Mutations in a minibinder designed against Micromonospora RutF

The target is RutF, a flavin reductase (DIM6/NTAB) family NADH-FMN oxidoreductase from Micromonospora.

Target sequence, possibly a single domain: MDEDDLSVPHRPDTGWLCADCARPWPCPIFRGRLRILYHRESDKLVTFMEHFRERAAEELTDLSPAEIEARFLGWISDPPPRRRLRSI

Starting binder sequence: MEDEQLDVIEELIKALNKSIDNISDSDSFATAYNFMEDMKEELEEKLEELEKEEKKGKKKKKKARRRIRILRSMLQRLSRRMRRLRRYYFRQ

Predicted complex (target, then binder):
């Protein structure tokens, strides 16, 4: 596992699953990256994710608009969990 | 917190470079490229913000400023790689 030093992208595939973990994108790992990057800047994070939501809405026509919005934006309004977040 | 943000930025730059290495074999070039371009643009903006904040500090954190400069240079190289990839894919 000498590639452990290399970041995996956790980018979306054509079906909007994570290309690295197969969970619906944005996957939990990528969400965590974005929460750090946009610490206390949720408005900017919403703006960034809005581009992806718009594209996904055009491609995932089987999902309702409410489902698309919850998936791409809904996770942002929830603060990160604070009870179990400590890494010692 | 700035150190954690710089860590994430560096990780994402490395991940975007890895995506370039694999994207030429992708059956969905447009989706992958659009993600990379959006992410690169946000990283450029974030580094610019962090650099401006460092310049406002009374005691310059030379370590942080140097790291930001290195990361901006990595993004410039990534940007050139992406432009070359796009030109290759949409060659006219």

All structures and binding outcomes below are computed predictions, and none was measured experimentally.

Trial 1 introduces Glu42→Ala and Glu49→Lys into binder helix 2 and is predicted to boost binding. Ala42 gives up a hydrogen bond to target Tyr38 but still rests against target Phe48. The charge reversal at 49 replaces repulsion from target Glu41 with a salt bridge, while doing the opposite at target Lys44. Pairing with Glu41 may matter more, although neither mutation is tested alone. Both are carried forward into the incumbent, the best design so far, on which each new trial is built and judged.

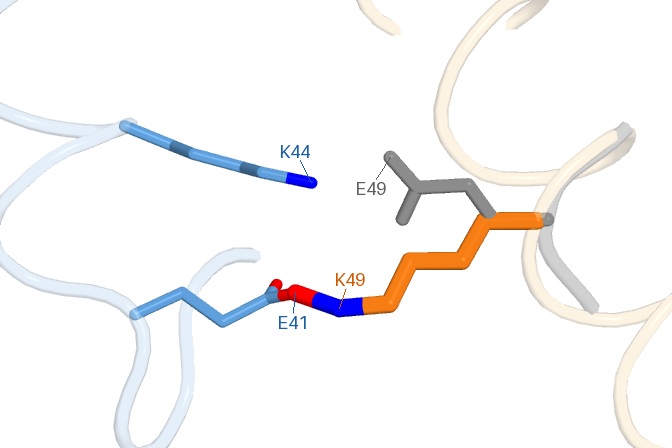
Binder Glu49→Lys beside target Glu41 and Lys44, with the old side chain gray, the new one orange and target residues blue. In every panel, a dashed line is a polar contact in that particular model; the discussion ignores those that don't recur across predictions.

Trial 2 makes Val8→Gln and Ile9→Trp in helix 1, and computed binding goes down sharply. In the incumbent, Val8 lies against target Arg33 and Ile36, and Ile9 against target Leu37. The variant cannot be placed reliably, so its contacts are unknown. A polar amide and a bulky indole may fit this largely aliphatic patch poorly.

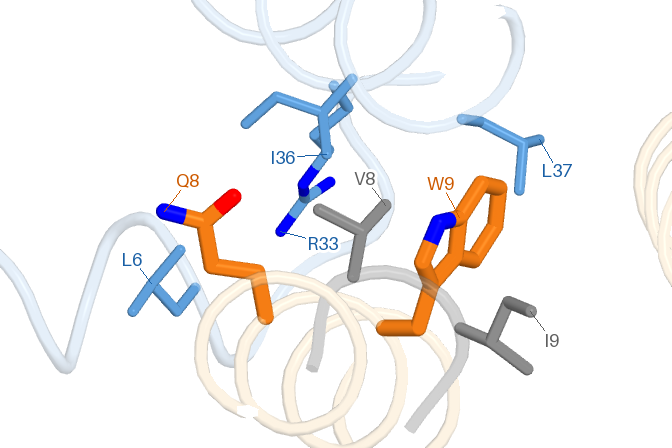
Val8→Gln and Ile9→Trp, overlaid on the incumbent's pose, near target Arg33, Ile36 and Leu37.

Trial 3, Thr31→Asn with Ala42→Lys, is predicted to be very damaging. Thr31 contacts target Thr14, whereas Asn31 only grazes target His51 and Arg55. Lys42 leaves target Phe48 for target Leu37 and Glu41, and binder Asp38 and Met39 lose their packing against target Phe52 and Phe30. The lysine's new hydrogen bond and salt bridge apparently cannot offset these losses.

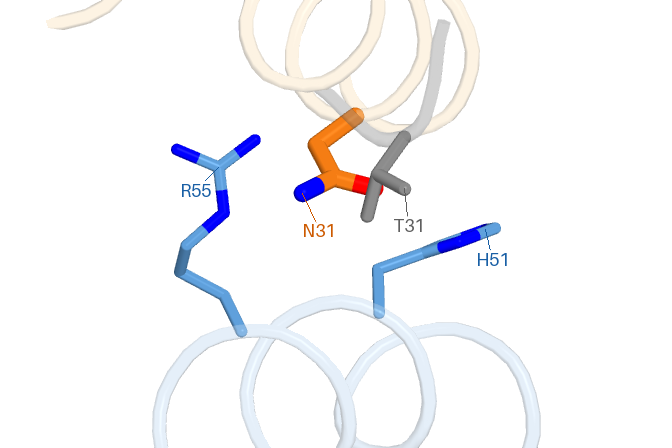
Thr31→Asn near target His51 and Arg55, with the old binder overlaid on the new pose.

In trial 4, Glu11→Lys, Ser19→Glu and Phe35→Ile give a much lower predicted affinity. Glu11 touches target Leu6 and Ser19 skims target Pro9, while Phe35 nestles among target Arg11, Pro12, Trp25, Phe30 and Phe52. No dependable pose emerges for the variant. Removal of the well-enclosed ring is a plausible cause, though the altered charges could contribute.

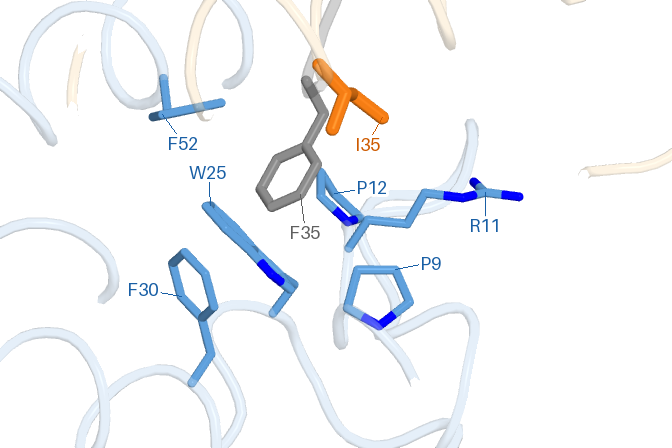
Phe35→Ile, overlaid on the incumbent's pose, among target Arg11, Pro12, Trp25, Phe30 and Phe52.

Trial 5 combines Leu12→Gln, Leu16→Lys and Leu43→Asp, and the variant is far less likely to bind, by the model. Beforehand, Leu12 meets target Arg33, Leu16 lightly brushes target Pro9, and Leu43 meets target Leu37. The new arrangement is uncertain. Making these leucines polar probably removes hydrophobic contact and may also loosen the binder's own helical packing.

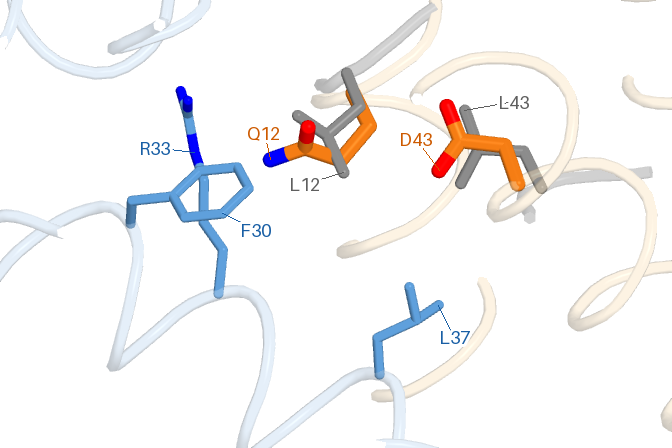
Leu12→Gln and Leu43→Asp, overlaid on the incumbent's pose, with target Phe30, Arg33 and Leu37.

Trial 6 tests Met1→Leu and Glu4→Arg, which together are predicted to diminish binding greatly. Met1 lies on target His39, and Glu4 scarcely reaches target Ile36. The model finds no convincing placement for the variant, an effect that these peripheral contacts do not explain.

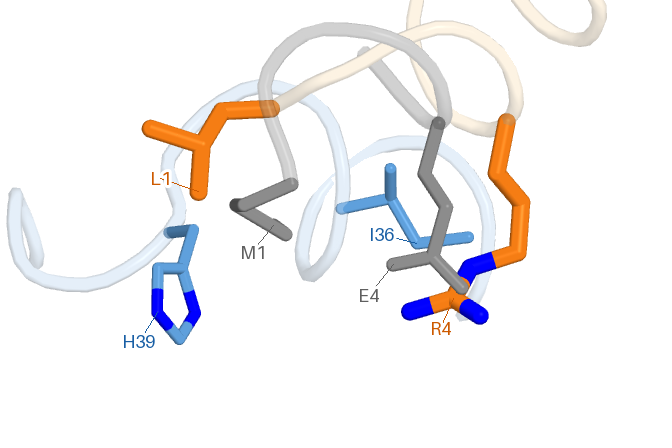
Met1→Leu and Glu4→Arg, overlaid on the incumbent's pose, beside target Ile36 and His39.

With Ser19→Asn and Lys46→Tyr in trial 7, computed binding falls steeply. Asn19 makes fuller contact with target Pro9. Tyr46 preserves the lysine's packing on target Leu37 and the hydrogen bond to its backbone but, being neutral, forfeits the salt bridge to target Glu41. Binder Gln5 and Leu12 also disengage from target Ile36 and Arg33. The missing charge may be part of the cost.

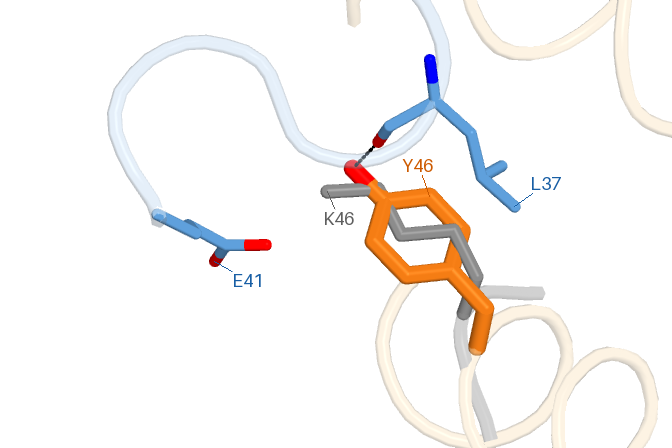
Lys46→Tyr with target Leu37 and Glu41.

Trial 8 pairs Val8→Leu with the reversion Lys49→Glu, and predicted affinity is much lower. Leu8 keeps the valine's partners and adds target Leu37, but neighboring binder residues Glu11, Leu12 and Ala15 lose contacts. Glu49 again pairs with target Lys44 and faces the like charge of target Glu41. Both that repulsion and a displacement of helix 1 by the larger leucine are possible causes.

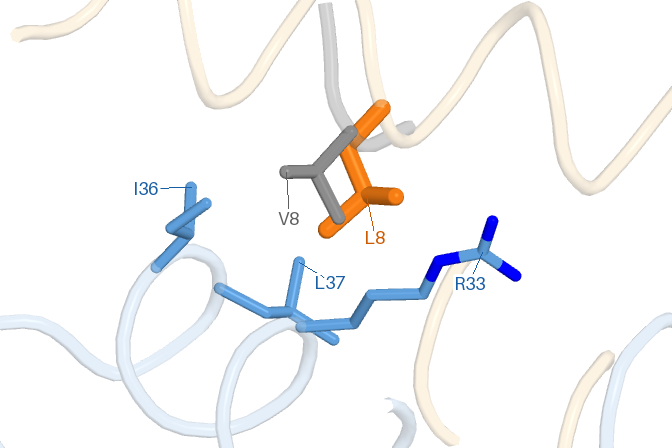
Val8→Leu against target Arg33, Ile36 and Leu37.

Trial 9, Glu4→Asp and Phe35→Tyr, is predicted to be severely damaging. Both changes are conservative, and Glu4 has only marginal contact with target Ile36, yet the variant has no trustworthy pose. The pocket around binder Phe35 may lack room or a hydrogen-bonding partner for a hydroxyl, and aspartate is also less favorable in a helix than glutamate.

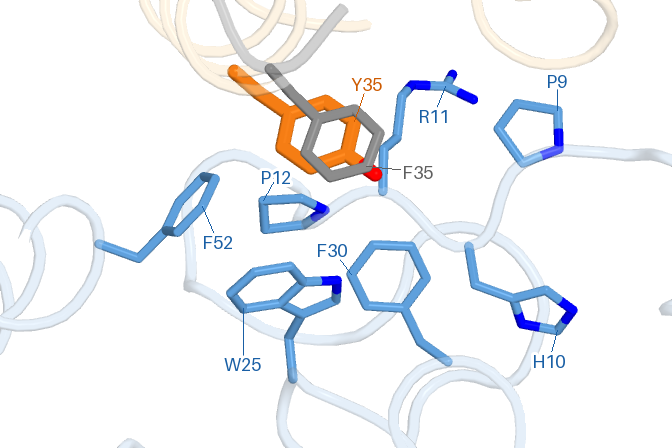
Phe35→Tyr amid target Arg11, Pro12, Trp25, Phe30 and Phe52.

Trial 10 combines Ala32→Phe, Met36→Tyr and Ala42→Met, and computed binding goes up. Where alanine reaches only target Phe48, Met42 spans target Leu37, Tyr38 and Phe48, a hydrophobic surface that plausibly suits a long, flexible side chain. Phe32 retains contact with target Arg11, and position 36 has no persistent target partner before or after. Helix 1 gains packing on target Ile36 and Leu37, while binder Phe35, Met39 and Leu43 lose contact with target Trp25, Phe48 and Leu37, respectively. The gain cannot be assigned to one mutation, and all three enter the incumbent.

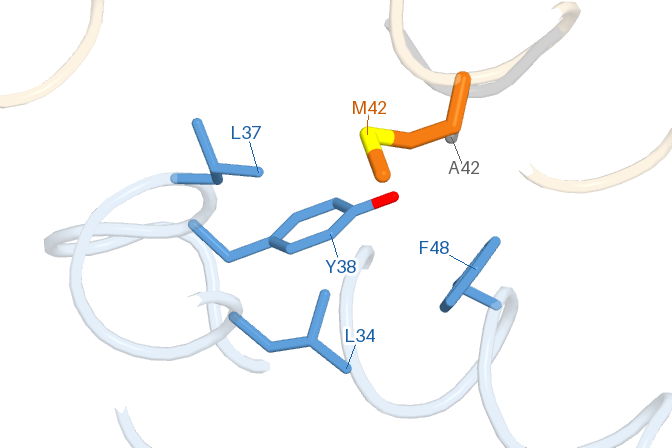
Ala42→Met with target Leu34, Leu37, Tyr38 and Phe48.

Trial 11 makes Glu4→Lys, Ser19→Asp and Phe35→Ala, leaving the binder much less likely to bind, by the model. Asp19 gains a salt bridge to target Arg11, while Lys4 nearly loses touch with target Ile36. Ala35 just grazes target Pro12, whereas the ring also reaches target Arg11, Phe30 and Phe52. The vacated pocket probably outweighs the new ion pair.

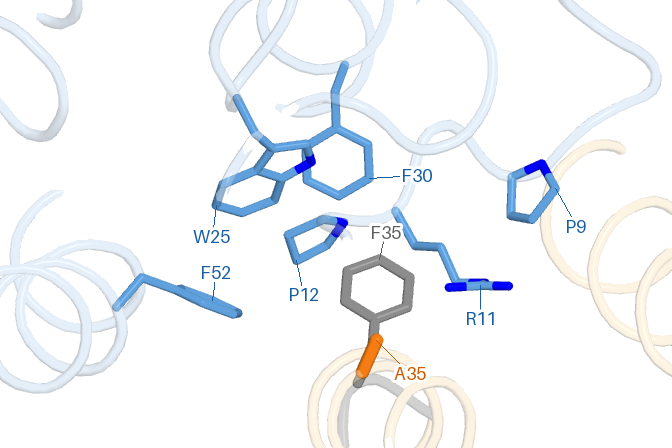
Phe35→Ala among target Arg11, Pro12, Phe30 and Phe52.

In trial 12, Glu11→Val, Phe35→Ile and Asp38→Ser are predicted to diminish binding markedly. Val11 still meets target Leu6 but cannot keep the salt bridge to target Arg33. Ile35 contacts target Trp16 and Phe52, abandoning the rest of the ring's pocket. Ser38 loses the hydrogen bond to target His51 and the packing on target Phe52. Each mutation removes an interaction, so the cost may be shared.

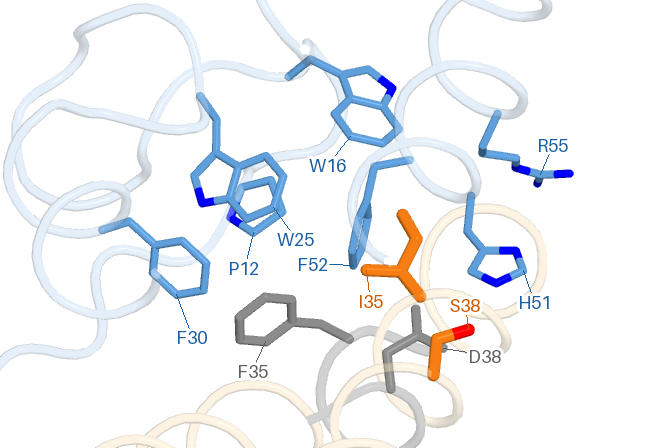
Phe35→Ile and Asp38→Ser with target Pro12, Trp16, Phe30, His51 and Phe52.

Trial 13 introduces Met1→Tyr, Val8→Leu and Phe35→Asn, and predicted affinity is far lower. The original residues engage target His39, the patch around target Ile36 and the aromatic pocket, respectively, but their replacements cannot be located with confidence. A small polar amide seems a poor substitute for the ring at 35, although the other mutations may add to the loss.

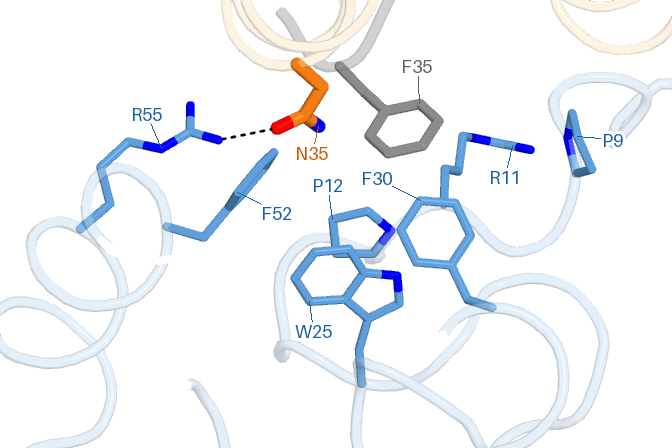
Phe35→Asn near target Arg11, Pro12, Phe30 and Phe52.

Trial 14 tests Leu12→Tyr, Ala15→Val and Thr31→Trp, and computed binding drops substantially. Tyr12 adds hydrogen bonds to target Arg33 and the backbone of target Pro9, while Val15 keeps Pro9 but loses target Val8. Unlike the marginal threonine, Trp31 occupies the pocket used by binder Phe35. The pose shifts, bringing Phe35 onto target Leu34 and Leu37 and taking binder Glu4 and Gln5 off target Ile36. A competing aromatic ring appears to pull the helices out of register.

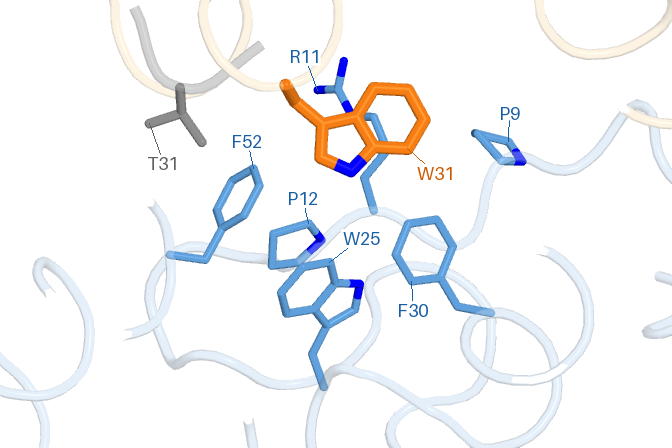
Thr31→Trp among target Arg11, Pro12, Phe30 and Phe52, with the old binder overlaid on the new pose.

Trial 15, comprising Lys18→Thr, Phe32→Gln and Met42→Phe, is predicted to be highly damaging. Thr18 loses the lysine's hydrogen bond to target Ser7, whereas Gln32 gains hydrogen bonds to target Arg11 and Asp13. Phe42 keeps the methionine's partners, but binder Lys46 no longer packs against target Leu37 and Tyr38, and binder Lys49 loses its salt bridge to target Glu41. The rigid ring may crowd this end of the interface.

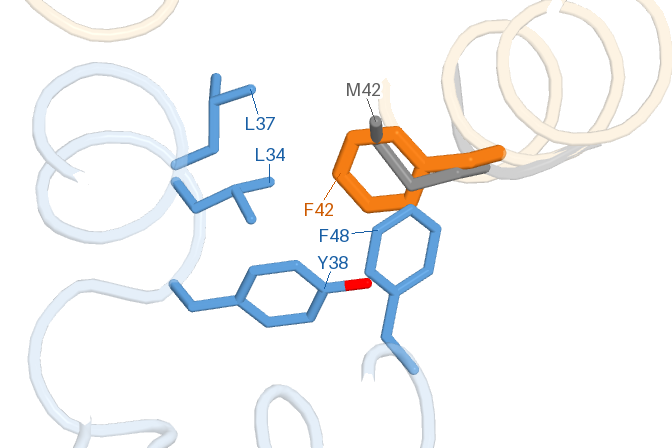
Met42→Phe against target Leu34, Leu37, Tyr38 and Phe48.

With Leu12→Ile, Ser19→Trp and Lys49→His, trial 16 yields a much lower predicted affinity. In the incumbent these positions meet target Arg33, Pro9 and Glu41, respectively, but the variant's pose is unresolved. Tryptophan may be too large beside that proline, and a mostly neutral histidine would be a weak partner for the glutamate.

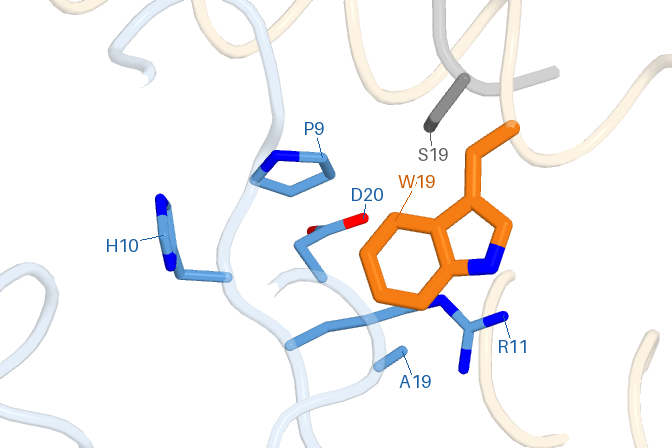
Ser19→Trp, overlaid on the incumbent's pose, near target Pro9, His10 and Arg11.

Trial 17 makes Lys46→Gln and Gly57→Met, and computed binding goes down considerably. Gln46 still touches target Leu37 but loses the hydrogen bond to its backbone, the packing on target Tyr38 and the salt bridge to target Glu41. Binder Phe32 and Phe35 also shed contacts. As in trial 7, the charge at 46 seems important, although replacing the loop glycine could affect the fold without any lasting target contact.

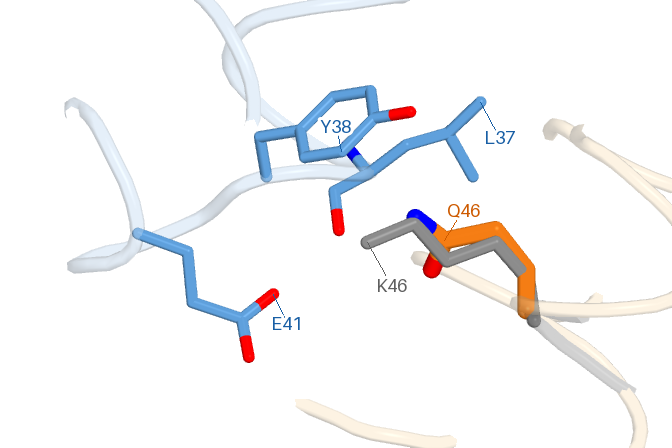
Lys46→Gln beside target Leu37, Tyr38 and Glu41.

In trial 18, Glu4→Met, Gln5→Trp and Leu12→Ala make binding far less likely, by the model. Glu4 and Gln5 normally lie against target Ile36, with Gln5 hydrogen-bonding to its backbone, and Leu12 leans on target Arg33. No reliable complex is obtained. Added bulk at 5 and lost bulk at 12 could both unseat helix 1.

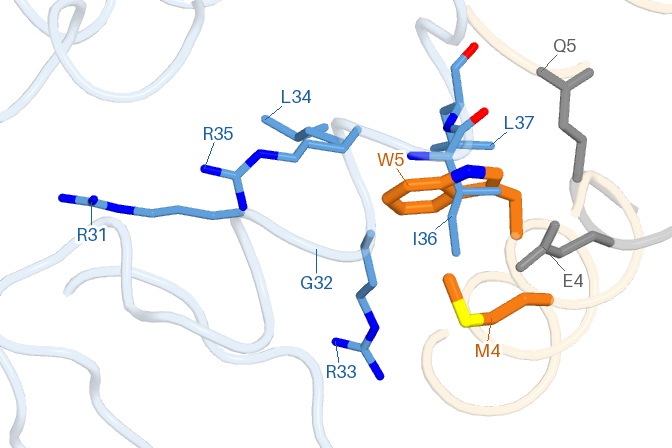
Gln5→Trp and Glu4→Met, overlaid on the incumbent's pose, near target Arg33, Ile36 and Leu37.

Trial 19 pairs Asp38→Glu with Met42→Glu and is predicted to diminish binding. Glu38 touches target His51 and Phe52 but lacks the aspartate's hydrogen bond to the histidine. Glu42 hydrogen-bonds to target Tyr38 and keeps target Phe48, yet loses target Leu37, as do binder Gln5 and Val8. New polar contacts from binder residues 26 to 28 to target Arg11 and Thr14 apparently fail to compensate, and the incumbent stands.

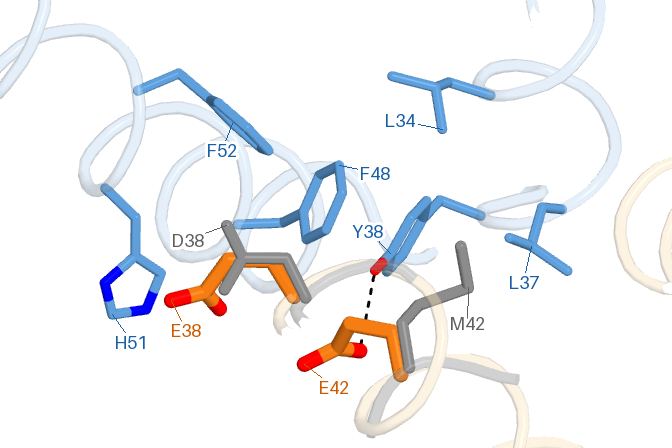
Asp38→Glu and Met42→Glu with target Leu37, Tyr38, Phe48, His51 and Phe52.

The best design overall comes from trial 10 and differs from the start by Ala32→Phe, Met36→Tyr, Glu42→Met and Glu49→Lys. Its predicted binding is far better than the starting design's, and its interface is modelled with confidence.

Final binder sequence: MEDEQLDVIEELIKALNKSIDNISDSDSFATFYNFYEDMKEMLEEKLEKLEKEEKKGKKKKKKARRRIRILRSMLQRLSRRMRRLRRYYFRQ

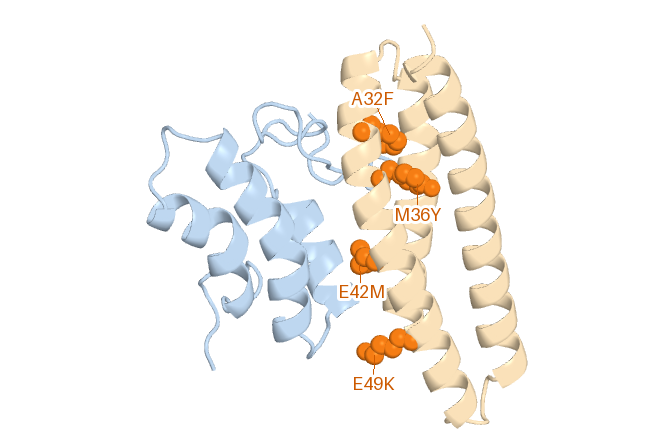
The whole final complex, with the target pale blue, the binder pale orange and side chains that differ from the start as orange spheres.

For this target, the predictions favor hydrophobic anchors on helix 2 with polar contacts alongside, though individual preferences are inferred from combined mutations. Binder position 35 is best served by phenylalanine, set among target Arg11, Pro12, Phe30 and Phe52. Position 42 suits a flexible methionine across target Leu37, Tyr38 and Phe48. Lysines at 46 and 49 complement target Glu41, and aspartate at 38 hydrogen-bonds to target His51. On helix 1, the favored binder keeps Gln5 for the backbone of target Ile36, Glu11 for target Arg33, and aliphatic Val8, Ile9 and Leu12 along target Arg33, Ile36 and Leu37. The predictions disfavor designs that shrink or add polarity to position 35, put a competing large ring at 31, place a charge or a rigid ring at 42, remove the positive charge at 46 or 49, or make the aliphatic face of helix 1 polar.